User: How can a small protein grip a site where acidic side chains crowd around hydrophobic and aromatic ones? The target is a putative PIN family toxin from a Pseudomonadota toxin-antitoxin system, and the binder has 63 residues.

Target: MTVAADGAVVSAPIVIDNNVVLDLLVFADPATALLKEQLAVGRWRWIATRSMRDELAAVLQYPHMQHVMAGRGVDPDQVLAAVEAGAQWLDPAPKASVTCKDKDDQKFIDLAVQHGAMLLSKDKAVLCMRKRLLALGVLAQIAIK

Starting binder: QKLSKKTKKFIKKKALEYYQELLEKLDSSSDSGDSAEKKAEREKLKAKIAELEDFLKNFDDDD

Here is the predicted structure of the unmutated complex.
């Protein structure tokens, strides 16, 4: 629980890469167990944009993903509903002063920089920028520790 | 909307892990031995695993 100077409970902003969202909501990856707990108790304000949701929706339609979800008893519509209910939906951020080699990751970096958010990503292209991102107020890491 | 190569790789790694888990569960089932249905499912899983392993072998070079 994060407490502001006036005693109010303040959740910190977090931006979550779609692959981490899948680990959280589809694969139940043990590395996301603490993230799940902390989201449930309001420790994090999960922020996202519509394009991130649309990309996730496309990922859930990919054949291998559908096979795994069916076998695990995971409903793609319920996954999207959980994302829509769990995230705060914001406008796309302007391009940050740093550029990721993987252009599909740029939107997550831009949003995280705009809000000084923690950025969860497993992407090597993002993680190699950790020092530059930290200089912009963004802690980039693979998982909540 | 098209999926990036990195996203496809991630999904295929997770699918491989899942199919390997299913094969292990199938092989640890009942003492009654193999039915024709169980043998057919095993061969389907092995084929999916082999296809994914071959695809990912070409991606393990991070370049």
């Amino acid at each position: 629980m994060t407490v502001a100077a006036d005693g109010a409970v303040v959740s910190a902003p977090i931006v979550i890469d779609n692959n981490v969202v899948l680990d959280l909501l589809v694969f139940a990856d043990p590395a996301t167990a603490l993230l799940k707990e902390q989201l449930a108790v309001g420790r994090w304000r999960w922020i996202a944009t519509r394009s991130m949701r649309d990309e996730l929706a496309a990922v859930l339609q990919y054949p291998h993903m559908q096979h795994v979800m069916a076998g695990r008893g995971v409903d793609p519509d319920q996954v999207l509903a959980a994302v829509e209910a769990g995230a705060q939906w914001l406008d796309p951020a302007p391009k940050a002063s740093v550029t990721c080699k993987d252009k599909d990751d740029q939107k997550f970096i831009d949003l995280a920089v705009q809000h000084g958010a923690m950025l969860l990503s497993k992407d090597k292209a993002v993680l190699c920028m950790r020092k530059r991102l930290l200089a912009l107020g963004v802690l980039a890491q693979i998982a909540i520790k | 909307q098209k999926l990036s190569k990195k996203t496809k790789k991630f999904i295929k790694k997770k699918a491989l892990e899942y199919y390997q888990e299913l094969l292990e569960k199938l092989d640890s089932s009942s003492d009654s031995g193999d039915s024709a249905e169980k043998k057919a499912e095993r061969e389907k899983l092995k084929a999916k695993i082999a296809e994914l392993e071959d695809f990912l072998k070409n991606f393990d070079d991070d370049d």

Advisor: It has to cover the nonpolar surface without stranding charges away from water or a partner. Every structure and outcome here is computed, not measured. Initially, the binder's first helix lays F10 against target N19, L22, D23 and F27, and I11 against target V59, Y62, H64 and M65. Each mutant is compared with the incumbent, the best design so far.

User: I'm worried K8A might wreck binding. Should I be?

Advisor: No, predicted binding hardly moves. Binder K8 rests against target Y62, which alanine only grazes, so that contact seems dispensable. The starting design stays.

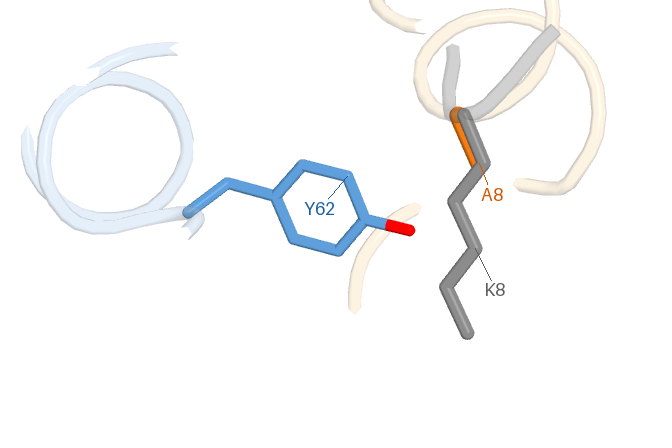
K8A beside target Y62, with the old side chain gray, the new one orange and target residues blue. Here and below, any dashes link polar atoms that lie close in one sampled model; the description keeps to bonds found in a majority of the models.

User: I'm thinking about T7S, F10L and Y18Q. Worth it?

Advisor: Probably not; binding is predicted to fall, and the mutant cannot be placed reliably. Binder T7 originally touches target V59, while Y18 lies along target V68, G71 and R72, hydrogen bonding to the G71 backbone. Losing a methyl and two aromatic rings, F10 included, plausibly leaves too little nonpolar surface.

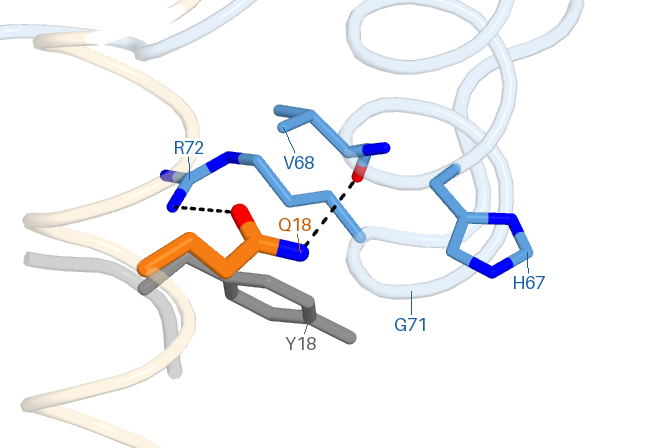
Y18Q with target H67, V68, G71 and R72.

User: Do K14V and Y18L strengthen or weaken the complex?

Advisor: They weaken it greatly in the prediction, leaving no trustworthy pose. Binder K14 forms salt bridges with target D23 and D29, which valine cannot do, and leucine lacks the ring and hydroxyl of Y18. Either loss could be responsible.

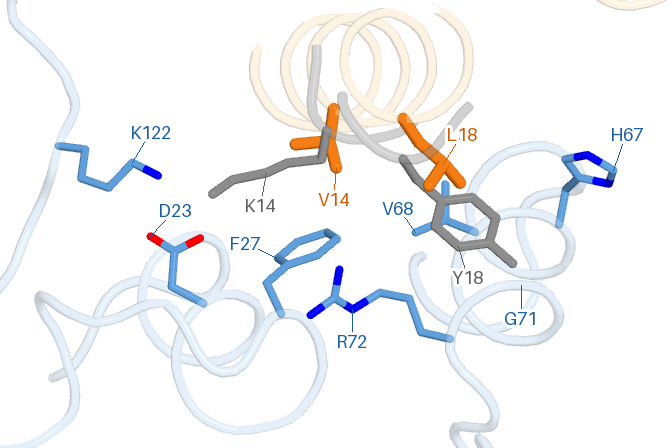
K14V and Y18L with target D23, F27, H67, V68, G71, R72 and K122.

User: Predict the direction in which S4D and A15H shift affinity.

Advisor: Sharply downward, as modelled, with no dependable placement. Binder S4 skims target D104, which could repel an aspartate. Binder A15 sits against target H64, where histidine may be too bulky.

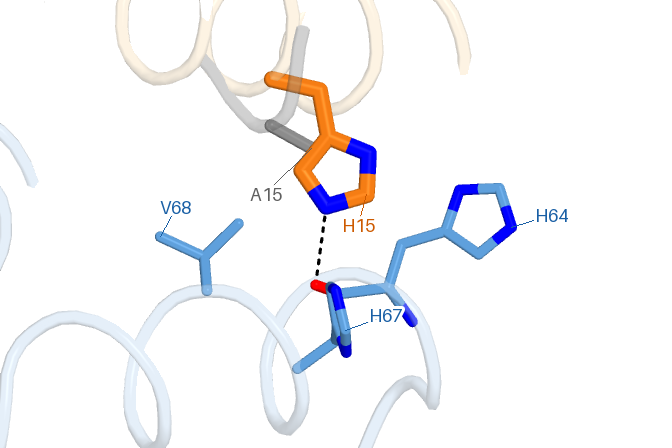
A15H with target H64, H67 and V68.

User: Should I worry that F10M and E37A might wreck binding?

Advisor: No, they are predicted to enhance it, and this mutant becomes the incumbent. Binder M10 keeps target N19 and L22 but lets go of D23 and F27, while binder K14 gains a hydrogen bond to target N19. Position 37 has no lasting contact either way. Flexible methionine may settle more easily than a ring, but neither swap can be credited alone.

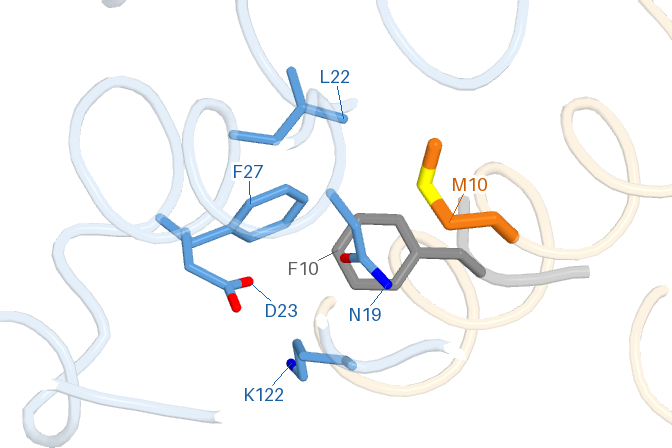
F10M with target N19, L22, D23, F27 and K122.

User: Are L3I, K48Y and F55D worth trying?

Advisor: Probably, yes. A gain is predicted, and all three join the incumbent. Binder K48 has no steady partner, whereas tyrosine reaches target H64 and H67, offering a flat face that suits histidine rings. Binder I3 keeps target A58 and V59 but leaves Y62, and position 55 stays out of contact. The pose also shifts, letting binder S4 hydrogen bond to target E55, so the credit is hard to divide.

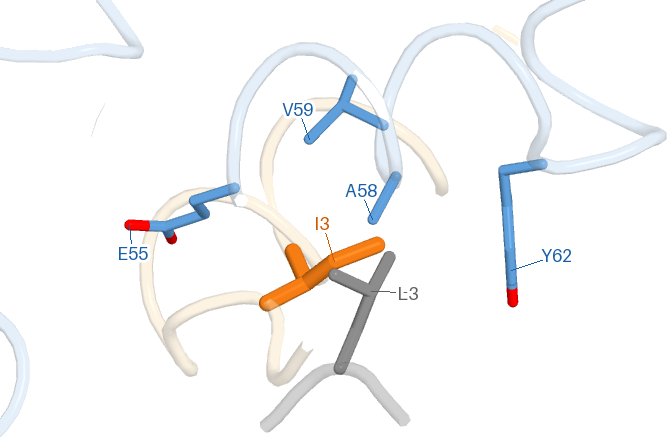
L3I with target E55, A58, V59 and Y62.

User: Do Y19E and D63T strengthen or weaken the complex?

Advisor: They weaken the predicted complex, so neither is kept. Binder Y19 lies against target H64 and H67 and hydrogen bonds to both; glutamate retains only a bond to H67. Binder position 63 has no regular contact before or after, making the lost ring the likelier cause.

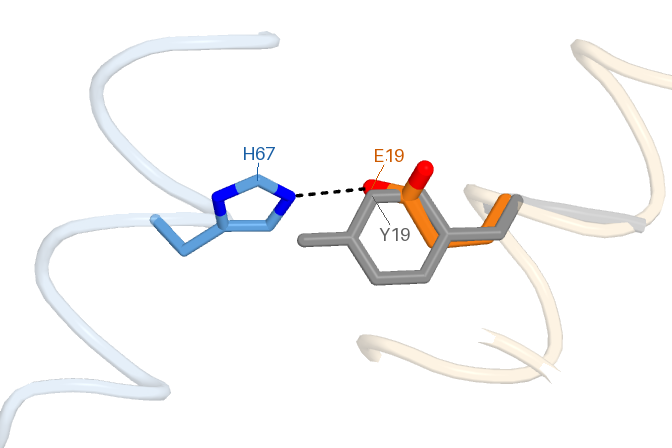
Y19E near target H67, with the old binder laid onto the new pose.

User: Which way does K14M shift affinity?

Advisor: Downward; affinity is expected to drop. In the incumbent, binder K14 leans on target F27. Methionine keeps that and adds L22, yet the pose shifts and binder Q1 loses target D54, E55 and A58. Lysine's charge may matter near the target's aspartates even without a steady salt bridge.

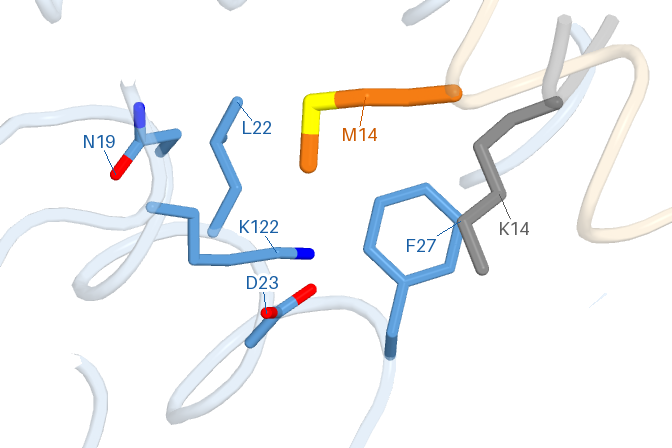
K14M with target N19, L22, D23, F27 and K122.

User: I'm worried about K12Q with L52F. Should I be?

Advisor: Yes, binding is predicted to worsen greatly. Binder K12 only brushes target Y62, while glutamine hydrogen bonds to it and touches H64. Binder position 52 meets target H64 with either side chain. The new contacts don't explain the drop, though the pose moves, perhaps to accommodate the larger ring.

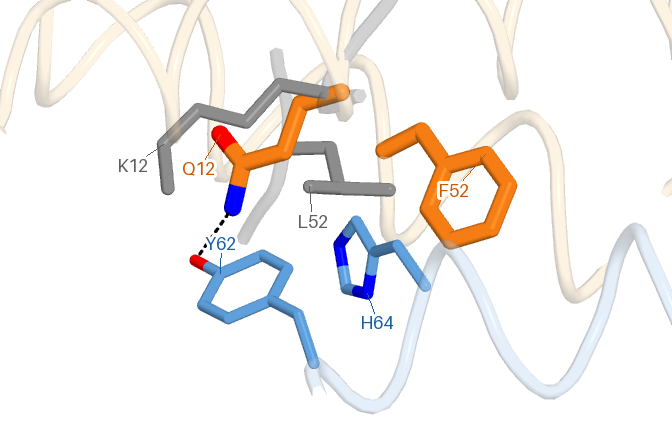
K12Q and L52F with target Y62 and H64.

User: What about M10L and K12R? Worth it?

Advisor: Probably not; a large fall is predicted. Binder M10 now reaches target N19, L22 and F27, but leucine misses F27, and arginine loses K12's faint touch on target Y62. Branched leucine may fit poorly, though these small differences hardly account for such a loss.

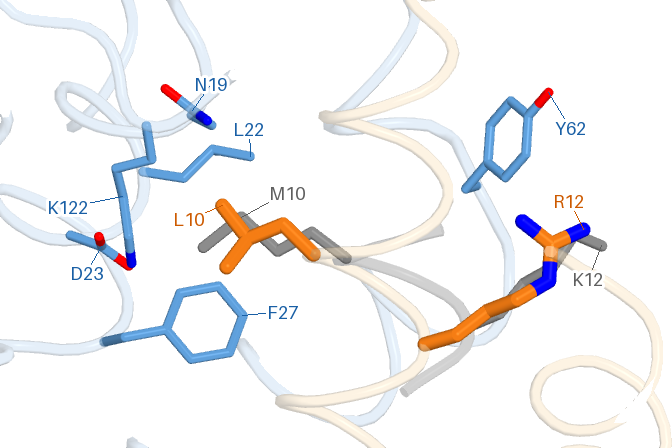
M10L and K12R with target N19, L22, D23, F27, Y62 and K122.

User: Do I3K and K14D strengthen or weaken the complex?

Advisor: They weaken it severely in the prediction, and the binder's position becomes uncertain. Lysine brings charge to where binder I3 covers nonpolar target A58 and V59. Aspartate replaces the long chain beside target F27 with a short acid near D23 and D29. Both look like mismatches.

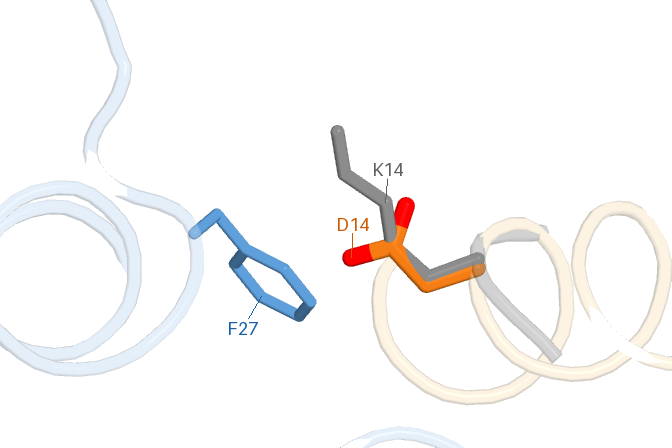
K14D near target F27, with the mutant laid onto the earlier design's pose.

User: Predict how K6E, M10R and L52A shift affinity.

Advisor: Steeply downward, by the prediction. Binder R10 forms salt bridges with target D23 and D29, but gives up methionine's nonpolar contacts and approaches positive K122. Binder E6 puts an acid against target D123, where lysine sits in the incumbent, and A52 no longer reaches target H64. The new salt bridges apparently cannot offset all this.

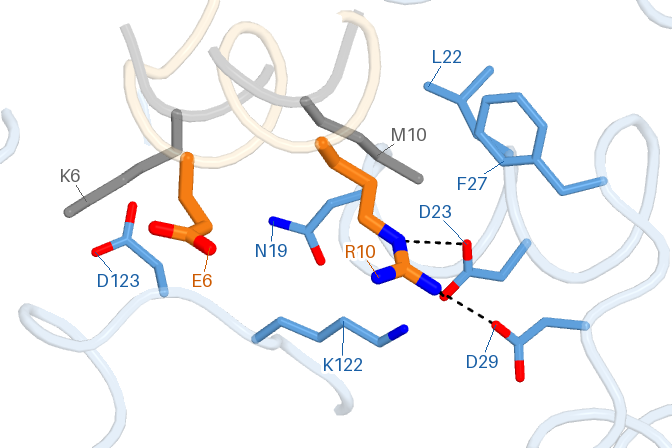
M10R and K6E with target N19, L22, D23, F27, D29, K122 and D123.

User: Should I fear that S4Y and E51Y might wreck binding?

Advisor: Yes, predicted binding is far worse. Binder Y4 touches target E55 and D104 but loses serine's hydrogen bonds to E55. Binder position 51 only skims target H64 either way, while binder A15 loses its contact with H64 and Y19 its hydrogen bond there. Added bulk may unseat the helix.

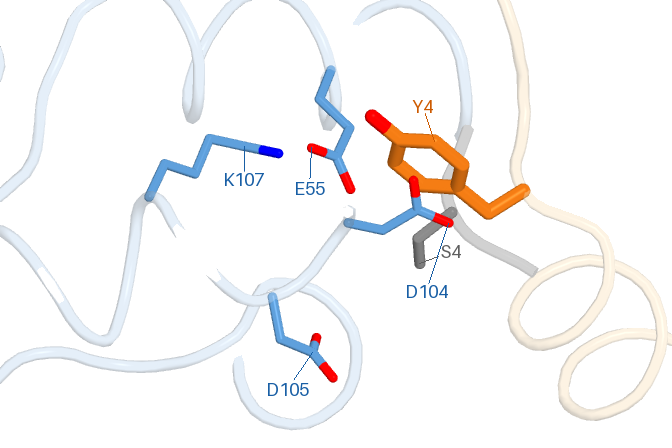
S4Y with target E55, D104, D105 and K107.

User: I'm considering Y19F. Worth it?

Advisor: Not for binding; no real change is expected, and the incumbent stays. Binder F19 loses the hydrogen bonds to target H64 and H67 but rests against H67 and V68, suggesting that the ring matters more than the hydroxyl. Binder S4's bonds to target E55 also vanish without evident cost.

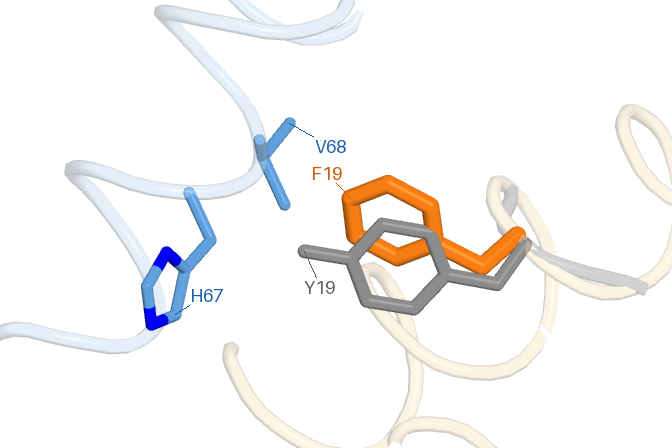
Y19F near target H67 and V68, with the old binder laid onto the new pose.

User: Do I11L and L52F strengthen or weaken the complex?

Advisor: They weaken the modelled complex greatly. Binder L11 meets target V59, Y62 and M65 just as isoleucine does, and F52 still meets target H64, so those contacts offer no explanation. Both mutants carrying L52F shift the pose and fare badly, which casts suspicion on it without clearing I11L.

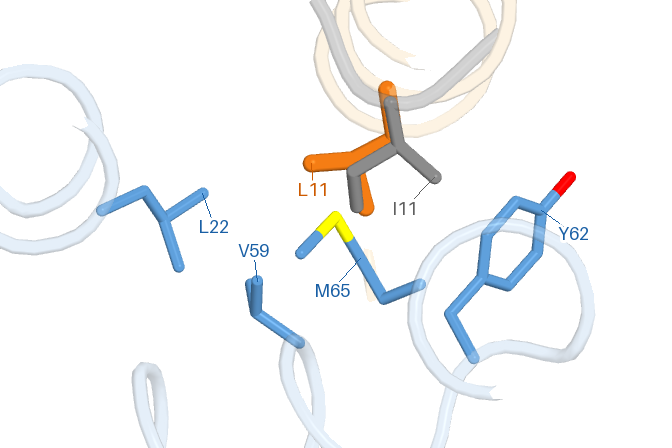
I11L with target L22, V59, Y62 and M65.

User: In which direction does A15P shift affinity?

Advisor: Upward; affinity is predicted to rise, making this the new incumbent. Binder A15 touches target H64, and proline adds V68. Proline usually disrupts helices, but here its compact nonpolar ring seems to fill a gap, and it may also adjust the helix's path.

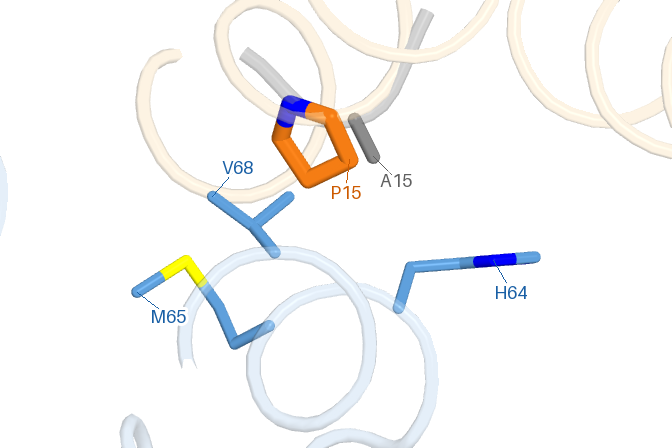
A15P with target H64, M65 and V68.

User: I'm worried K5R, M10F and E51D might wreck binding. Should I be?

Advisor: No, they seem to leave predicted binding alone, and none is kept. Binder position 5 loses its backbone hydrogen bond to target D102. Binder F10 holds target N19 and L22, trading F27 for D23, while D51 preserves E51's hydrogen bond to target H64. Phenylalanine thus looks acceptable, so methionine's earlier advantage remains uncertain.

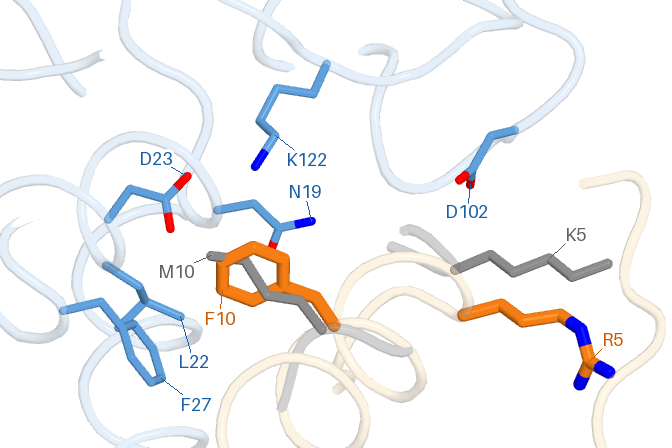
M10F and K5R with target N19, L22, D23, F27, D102 and K122.

User: Is Y19F worth it alongside P15?

Advisor: Not for binding; the prediction is about level, so tyrosine stays. Binder F19 gives up the hydrogen bonds but contacts target H64, H67 and V68. Again, the ring seems sufficient.

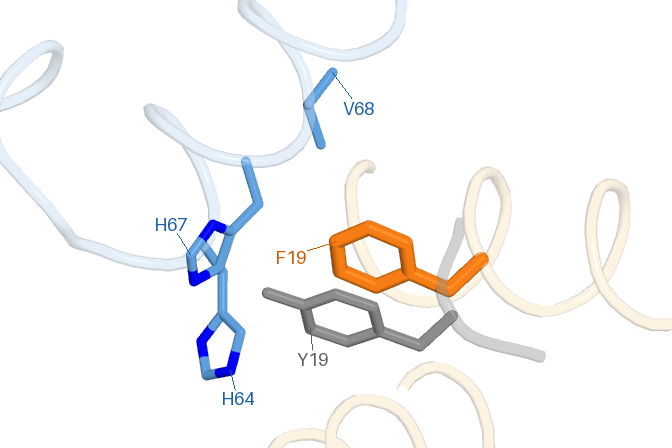
Y19F with target H64, H67 and V68.

User: Does K5R alone strengthen or weaken the complex?

Advisor: Neither, in the prediction, so lysine stays. Binder position 5 hydrogen bonds to target D102 through its backbone, which arginine supplies equally well.

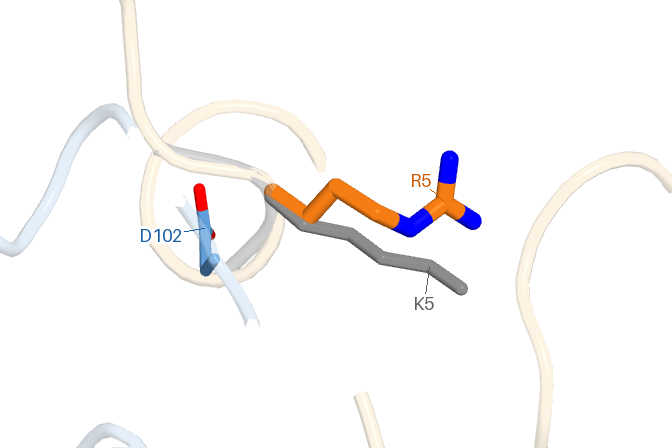
K5R beside target D102.

User: Which design comes out best, and what does this target want?

Advisor: The best carries L3I, F10M, A15P, E37A, K48Y and F55D. It is predicted to bind far better than the start, with a confidently modelled interface.

Final binder: QKISKKTKKMIKKKPLEYYQELLEKLDSSSDSGDSAAKKAEREKLKAYIAELEDDLKNFDDDD

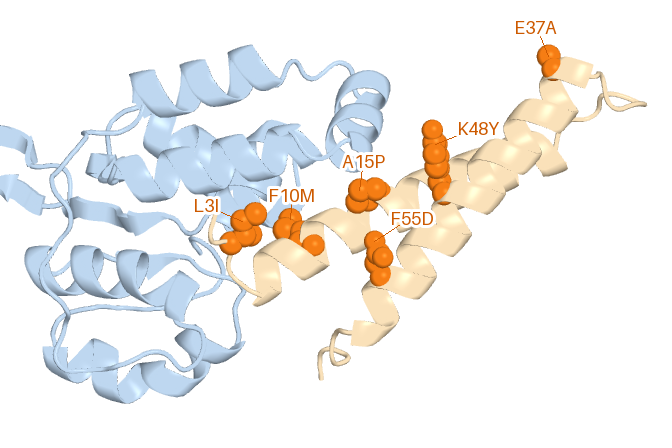
The final complex, target pale blue and binder pale orange, with side chains that differ from the start as orange spheres.

The predictions favor a nonpolar face on the binder's first helix and the loop before it: I3 against target V59, methionine or phenylalanine at 10 against target N19 and L22, and I11 against target V59, Y62 and M65. Around target H64, H67 and V68, they favor compact proline at 15 and aromatic rings at 18, 19 and 48, supported by L52, with the hydroxyl at 19 optional. Toward the target's acidic patches, they favor lysine at 14, and probably lysine at 6 and small serine at 4.

They disfavor methionine at 14 and, less certainly because these swaps come in combinations, charge at 3 or 10, acids at 4, 6, 14 or 19, leucine at 10, and bulky rings at 4, 15 or 52.